# Designing a nanobody against ribosomal RNA small subunit methyltransferase D

How does a binder fit a surface where greasy and charged side chains sit side by side? This site on bacterial ribosomal RNA small subunit methyltransferase D mixes valines and aromatic rings with arginines and acidic residues. Covering nonpolar surface is generally favorable, but taking water away from a charge is costly unless a suitable partner replaces it. All structures and binding effects here are computed predictions, with no experiments behind them.

Target sequence: MPYYVRIIGGSLRGRRLRVVTEPPELRPIADRAREALFNILRRWEKERLFIDVFAGSGSVGIEALSRGAQQAVFIEKHPRLVRLLKDQLQQLGLAERATVLQADAYRWAQHWTPPKEPVTVFLGPPYADFVRRAVEMRQLIAELQAKLPPDSVLVVQTDSVYPPTELPDADHWEVRRYGRTQLCFWHKTNHAPF

Starting nanobody: EVQLVESGGGLVQPGGSLRLSCAASGSIFRINSGAWYRQAPGKGRELVAGIFSGDETAYADSVKGRFTISRDNAKNTLYLQMNSLRPEDTAVYYCAFSIRLRGSDPDDLYWGQGTLVTVSS

Predicted complex (target, then binder):
Amino acid sequence: MPYYVRIIGGSLRGRRLRVVTEPPELRPIADRAREALFNILRRWEKERLFIDVFAGSGSVGIEALSRGAQQAVFIEKHPRLVRLLKDQLQQLGLAERATVLQADAYRWAQHWTPPKEPVTVFLGPPYADFVRRAVEMRQLIAELQAKLPPDSVLVVQTDSVYPPTELPDADHWEVRRYGRTQLCFWHKTNHAPF
Amino acid sequence: EVQLVESGGGLVQPGGSLRLSCAASGSIFRINSGAWYRQAPGKGRELVAGIFSGDETAYADSVKGRFTISRDNAKNTLYLQMNSLRPEDTAVYYCAFSIRLRGSDPDDLYWGQGTLVTVSS
């Protein structure tokens, strides 16, 4: 039986999105956490590039497009998920506002050239990567922090047992927890440190 | 007040085994996830093993195949079985739980005080 989530807000509110839930590490962010994510991102979601890294079924990037993101880029390495995501973007009429890159997120981040305008980036990796690939994950996050233009926002989804003090630039993250989901928000500023 | 108490550390020879336990006490609505960390002298704290939703487990490469994380939800207890111990496993081991105290509360991260494991001949 196919599993669906609903787009929560924006121009596509109420439309259904087919998602992959097996194996469990492919399950999309919970509805409560996705809603909270975009309530917090309200000032940084419209008329920007949104990058959905470890996109999975694309529920976060598609929600961003519905809520007014100018364009979305989806980074996903699995061919089946890439195909599902492209089909969903076409069915929702979003294909012209979306780019799907079949890529390994760790390599993508190393070679990515950021735009000059502010960007919102969401990292939703499998929770196991924070254990199995902890060094590479910290390097990925630090690479993005260095590359992001001023006024950009980086969001990292972790399991709620992950201590935010392990994130690069640890003192500058805002943290919210929604069940097993932890969302960590980092805002790139032009200002000197405190 | 919630307390996490680790036990099971000690001195062991290379190749030996230890089982660490971490019990959460207090008024708890739900424990969501558990993890074991370690900190060797002069090193940063390392996430060694985690047990997540659906009882999915993950291990750092340095311990995979030797360590097994598990939990007993009825006892609010997290375990780390450590086999084939090596001198480089010497560290203070910390447990962590993500805990919700009451149904309407946000989850929060709780730490034990640590238990020393020394692997030496």

Numbering runs sequentially along each chain rather than by an antibody scheme. At the start, binder A35, Y37, S98 and L109 surround target V161. Binder L47, F52 and A58 cover the helical patch of target Y127, A128 and V131. Binder S33 hydrogen-bonds to target D159, and binder D108 forms a salt bridge with target R177. Substitutions are always in the binder, and each design is built from and compared with the parent sequence, meaning the best one so far.

Design 1. With F97→Y and D108→P in CDR3, computed binding goes down. In the parent sequence, F97 only grazes target V161, while D108 pairs with target R177. Proline removes that charge and restricts the backbone, a plausible cost, but the variant cannot be placed reliably on the target, so its contacts are unknown.

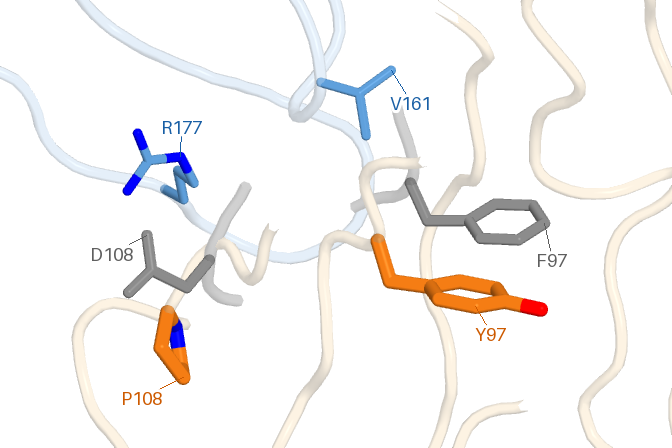
F97→Y and D108→P near target V161 and R177, with old side chains in gray, new ones in orange and target residues in blue. Throughout, dashed lines are the polar contacts of just the one model drawn; the text goes by what most predictions agree on, which may be fewer bonds.

Design 2. The CDR2 substitutions G50→L and S53→G send computed binding sharply down. G50 has no consistent target contact beforehand, and S53 just brushes target R180. No dependable complex emerges for the variant. Leucine may need room that is unavailable, or the new glycine may loosen the loop.

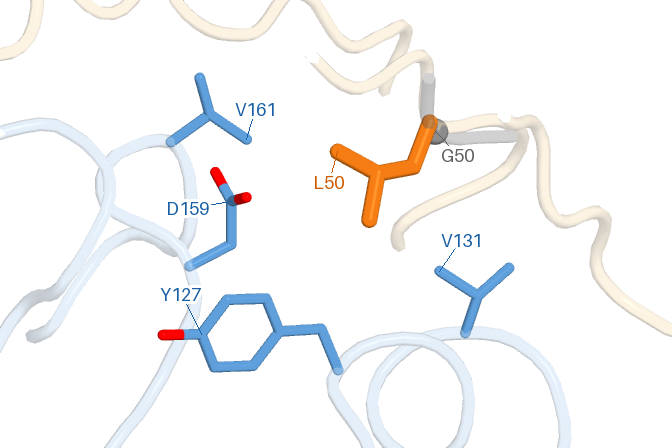
G50→L beside target Y127, V131, D159 and V161.

Design 3. Pairing S98→A with D108→Y in CDR3 takes computed binding far down. Alanine lacks the hydroxyl with which S98 can hydrogen-bond to target S160, and tyrosine lacks the charge that D108 offers target R177. Removing two polar links at once could explain the drop, although the new binding geometry is uncertain.

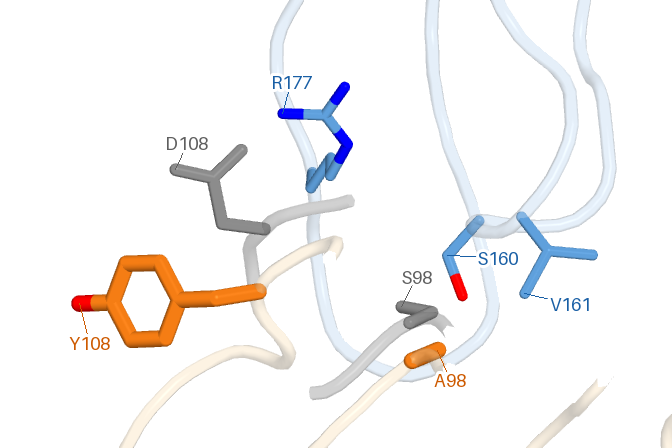
S98→A and D108→Y with target S160, V161 and R177.

Design 4. Y59→D in CDR2 comes with D107→S in CDR3, and computed binding goes up. Position 59 stays in faint contact with target V131 and R132. Where D107 rests against target G179, serine only skims G179 and R177, and binder N32 gains a hydrogen bond to the target G179 backbone. A smaller, neutral residue may let the loops settle differently, or D59 may benefit from the nearby arginine's charge. Both substitutions enter the parent sequence.

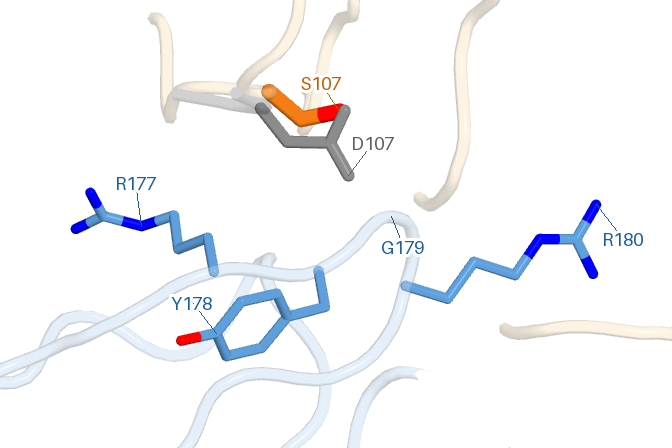
D107→S alongside target R177, Y178, G179 and R180.

Design 5. After N32→D in CDR1 and S107→L in CDR3, computed binding goes down. N32 hydrogen-bonds to target G179 and R180, whereas D32 holds no lasting contact. L107 now lies against those same two target residues, while binder D108 loses its salt bridge to target R177 and binder S98 its packing against target S160. Leucine may win its contacts by displacing more useful ones.

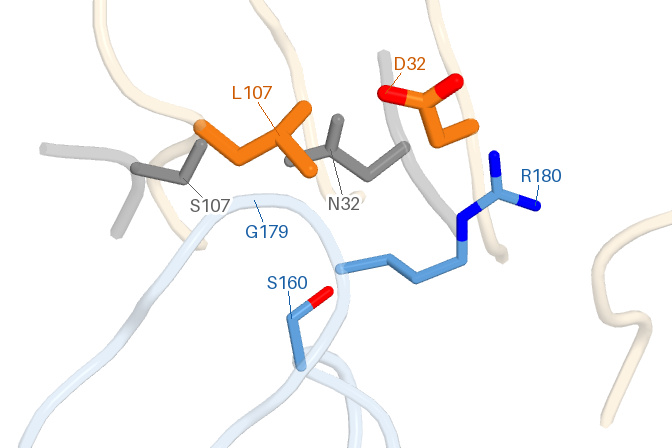
N32→D and S107→L near target S160, G179 and R180.

Design 6. F52→Y and S53→W enlarge two neighbors in CDR2, and computed binding goes down steeply. In the parent sequence, F52 nestles among target Y127, V131, D159 and V161, with S53 against target R180. An added hydroxyl or a bulky indole could crowd this area, but there is no trustworthy pose to confirm it.

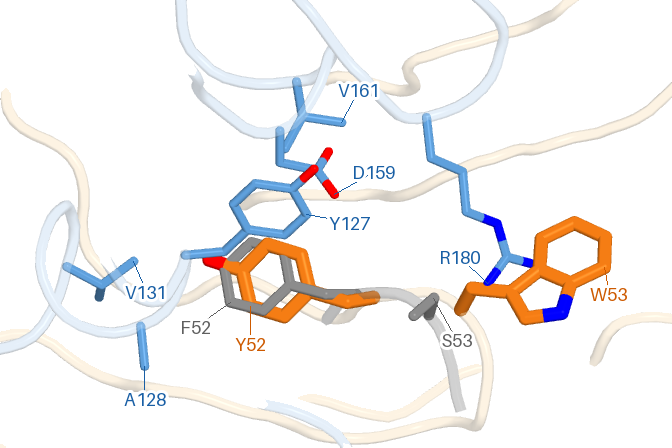
F52→Y and S53→W laid onto the parent's pose, with target Y127, V131, D159, V161 and R180.

Design 7. Combining A58→G in CDR2 with L109→I in CDR3 moves computed binding down. A58 fits against target A128, V131 and R132, while glycine retains only a light touch on V131, suggesting that the methyl group fills useful space. Position 109 shifts from target V161 and P163 to S160 and V161. Binder F52 and E56 pick up contact with target A128, but hydrogen bonds from binder N32 to target G179 and from binder T57 to target R132 disappear.

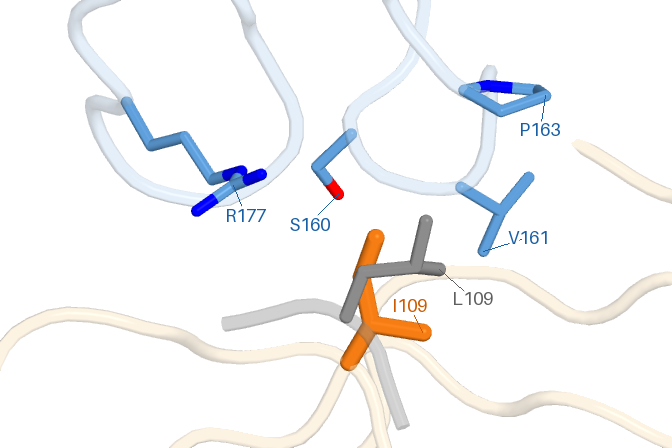
L109→I among target S160, V161, P163 and R177.

Design 8. With G50→W in CDR2 and A96→Y in CDR3, computed binding goes down by a large margin. G50 and A96 scarcely reach target V131 and V161, respectively, and the variant has no reliable placement. Sparse contact need not mean spare room: large rings here may collide with the target or with the nanobody itself.

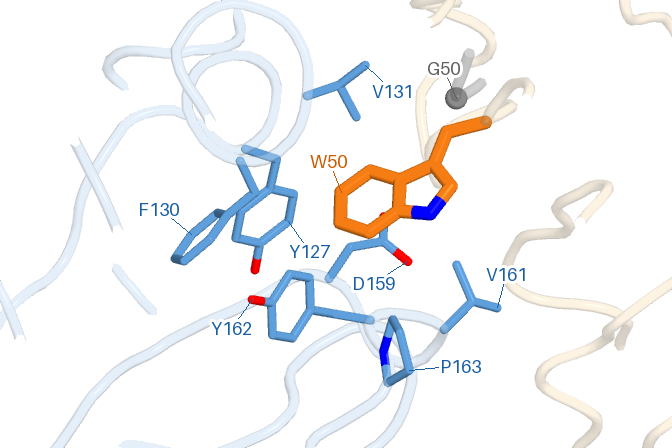
G50→W with target Y127, F130, V131, V161 and Y162.

Design 9. S33→N in CDR1 and D105→S in CDR3 bring computed binding far down. The parent's S33 hydrogen-bonds to target D159 and sits against target V161, whereas D105 has only marginal contact with target R32. The longer side chain at position 33 is therefore the likelier cause, though the variant's contacts cannot be assigned.

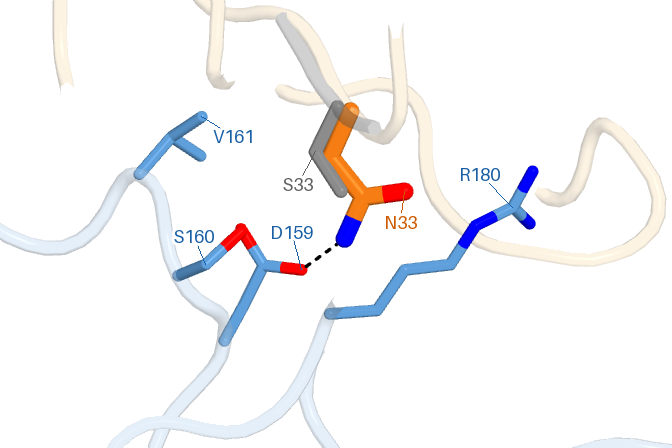
S33→N beside target D159, S160, V161 and R180.

Design 10. When CDR2 takes G50→K and F52→L, computed binding goes down heavily. Lysine puts a long, charged chain near nonpolar target V131, and leucine removes the ring that meets target Y127, V131, D159 and V161. Either could be costly. As with leucine and tryptophan at position 50, no convincing complex is predicted.

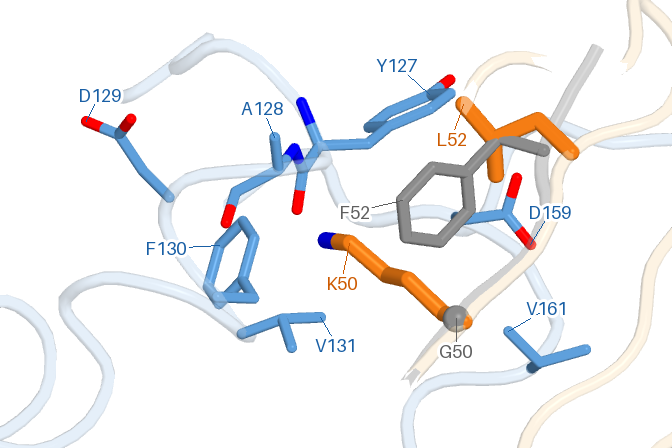
G50→K and F52→L laid onto the parent's pose, with target Y127, V131, D159 and V161.

Design 11. N32→E in CDR1 joins A96→G in CDR3, and computed binding goes up. In place of asparagine's neutral contacts with target G179 and R180, glutamate makes a salt bridge with R180. Its extra methylene may supply reach that aspartate lacks in design 5, although the accompanying substitutions differ. Position 96 still grazes target V161. Binder L47 gains contacts with target P163 and E166, while binder S33 and F52 ease off target V161. Both substitutions are carried forward.

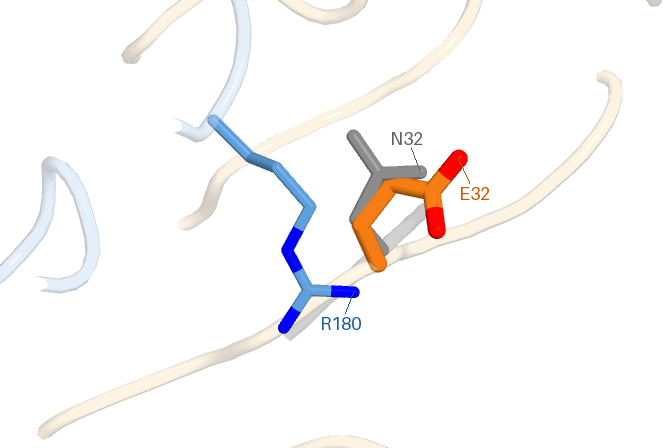
N32→E and target R180, with the earlier binder laid onto the variant's pose.

Design 12. Introducing S33→P in CDR1 and S98→G in CDR3 drives computed binding sharply down. Proline cannot donate a hydrogen bond to target D159 as S33 can, and glycine removes a side chain lying lightly against target S160, V161 and R180. Both also alter backbone flexibility, so loop shape may contribute, but the pose is too uncertain to tell.

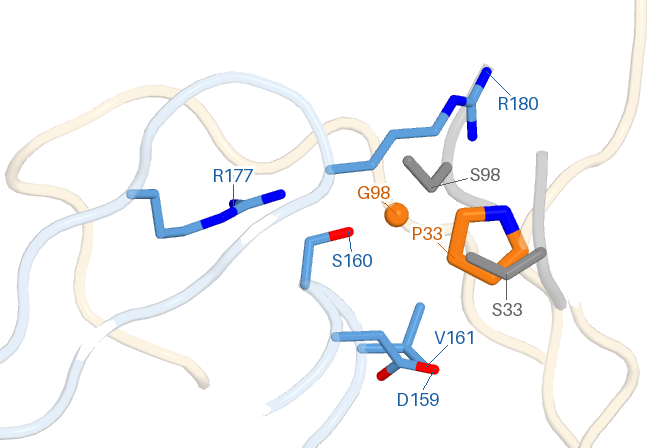
S33→P and S98→G near target D159, S160, V161 and R180.

Design 13. With D59→Y in CDR2 and S98→L in CDR3, computed binding goes a long way down. Position 59 remains at the fringe of target V131 and R132. L98 presses on target S160 and R180 more closely than serine does, yet binder S53 loses its hydrogen bond to R180, and binder L47 loses target P163 and E166. A purely nonpolar group may disturb this polar corner.

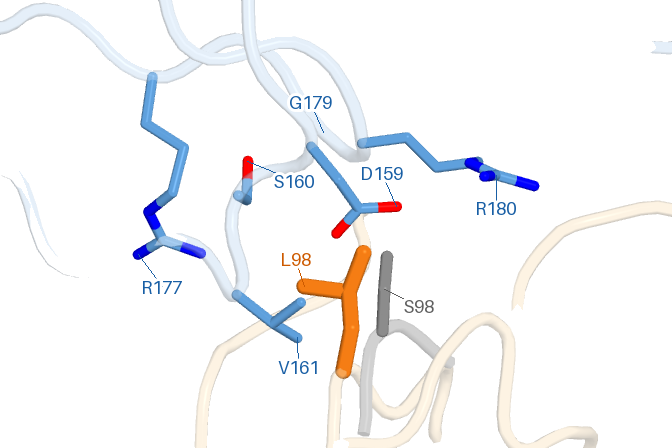
S98→L with target S160, V161, G179 and R180.

Design 14. D59→Y and S107→D restore two starting residues, and computed binding goes down. Position 59 keeps its faint contacts, while D107 merely rests on target G179 where S107 hydrogen-bonds to the target R180 backbone. Binder D105 gains a salt bridge with target R32, but binder Y37 and L47 lose hydrogen bonds to target V161 and E166, respectively. This agrees with design 4, though it still does not separate the two positions.

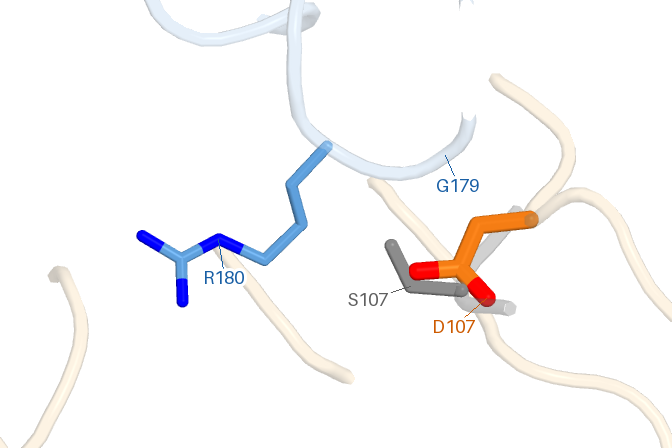
S107→D beside target G179 and R180.

Design 15. The CDR2 pair F52→I and T57→P sends computed binding steeply down. F52 spans target Y127, A128, V131 and D159, but isoleucine reaches only Y127. P57 makes a backbone hydrogen bond to target R132, which T57 only brushes, while binder L47 and S53 lose the same contacts as in design 13. A branched side chain probably cannot cover this patch as a flat ring does, although proline may share the blame.

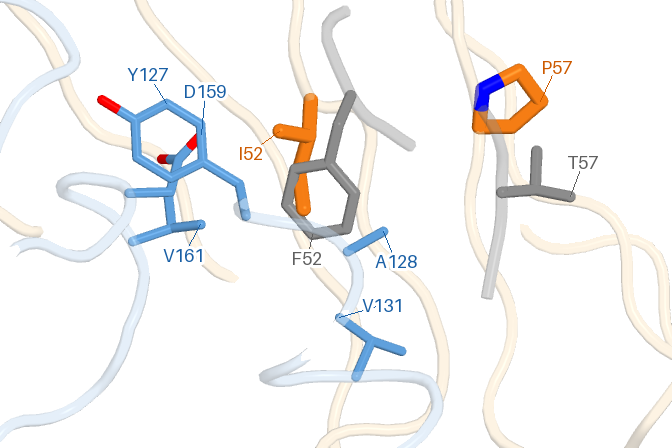
F52→I and T57→P with target Y127, A128, V131 and D159.

Design 16. After G96→W and L109→M in CDR3, computed binding goes far down. The parent's G96 hardly meets target V161, and L109 lies against target S160 and V161. The variant yields no credible pose. Together with design 8, this suggests that position 96 has little room for an aromatic ring.

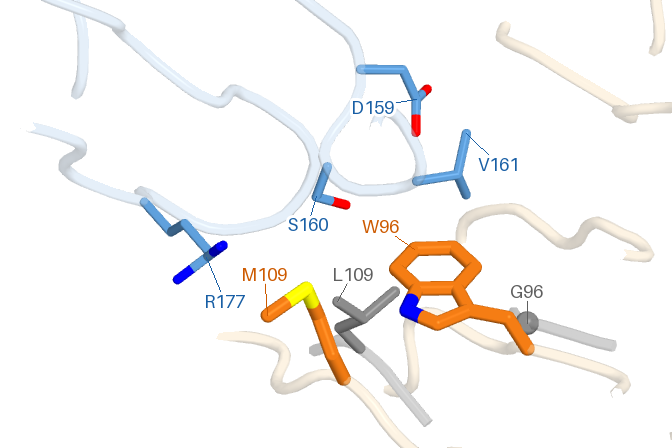
G96→W and L109→M near target D159, S160, V161 and R177.

Design 17. F97→V and L109→V shrink two CDR3 side chains, and computed binding goes up. Position 97 still only skims target V161. V109 keeps contact with target S160 and trades target V161 for R177, while binder W111 settles onto V161. Binder T57 regains a backbone hydrogen bond to target R132, although binder Y37 loses its hold on target V161 and P163. Smaller side chains may allow better seating, but these mixed changes do not fully explain the gain. Both valines join the parent sequence.

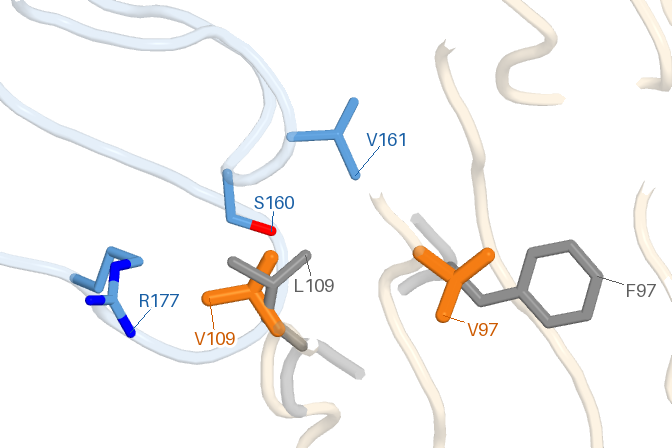
F97→V and L109→V alongside target S160, V161 and R177.

Design 18. With S33→D in CDR1 and S98→Y in CDR3, computed binding holds about level. D33 replaces the hydrogen bond to target D159 with a close approach of like charges, but also forms a salt bridge with target R180. Y98 leans on target G179 and R180, where serine makes only light contacts, and binder S107 loses its bond to the R180 backbone. Gains and losses appear to cancel, and the parent sequence is retained.

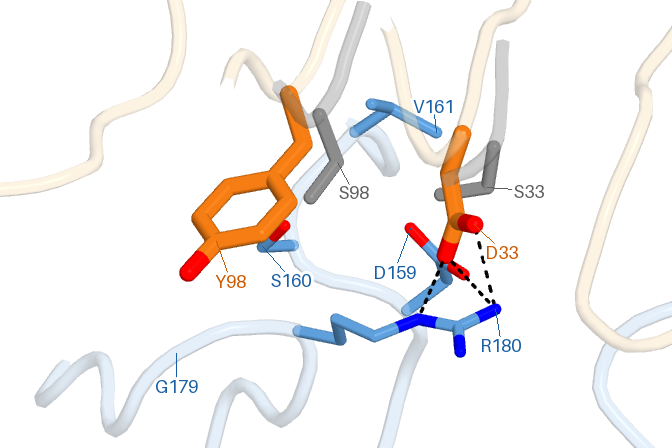
S33→D and S98→Y with target D159, S160, G179 and R180.

The best overall is design 17, which carries N32→E, Y59→D, A96→G, F97→V, D107→S and L109→V. Its computed binding is far above that of the starting nanobody, and its interface is predicted with confidence.

Final nanobody: EVQLVESGGGLVQPGGSLRLSCAASGSIFRIESGAWYRQAPGKGRELVAGIFSGDETADADSVKGRFTISRDNAKNTLYLQMNSLRPEDTAVYYCGVSIRLRGSDPSDVYWGQGTLVTVSS

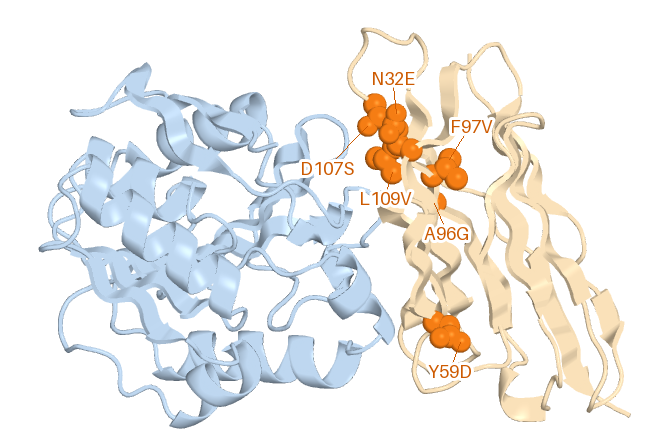
The whole final complex, with the target in pale blue, the binder in pale orange and side chains that differ from the start as orange spheres.

On the target's helical patch, the predictions favor nonpolar cover of the right shape: binder F52 across target Y127, A128 and V131, with binder A58 and L47 also meeting V131. Binder A35 and W111 cover target V161. For the arginines, they favor acidic side chains that can reach, with binder E32 pairing with target R180 and binder D108 with target R177. Small polar residues complete the network, as binder S33 bonds to target D159 and binder S107 to the target R180 backbone, while a compact V109 fits against target S160 and R177.

The predictions disfavor bulk at binder positions 50 and 96, replacement of F52 and loss of the charge at 108. Serine is the safer choice at binder positions 33 and 98, although aspartate and tyrosine together are tolerated there. Because every design changes two residues, each of these single-position preferences remains an inference.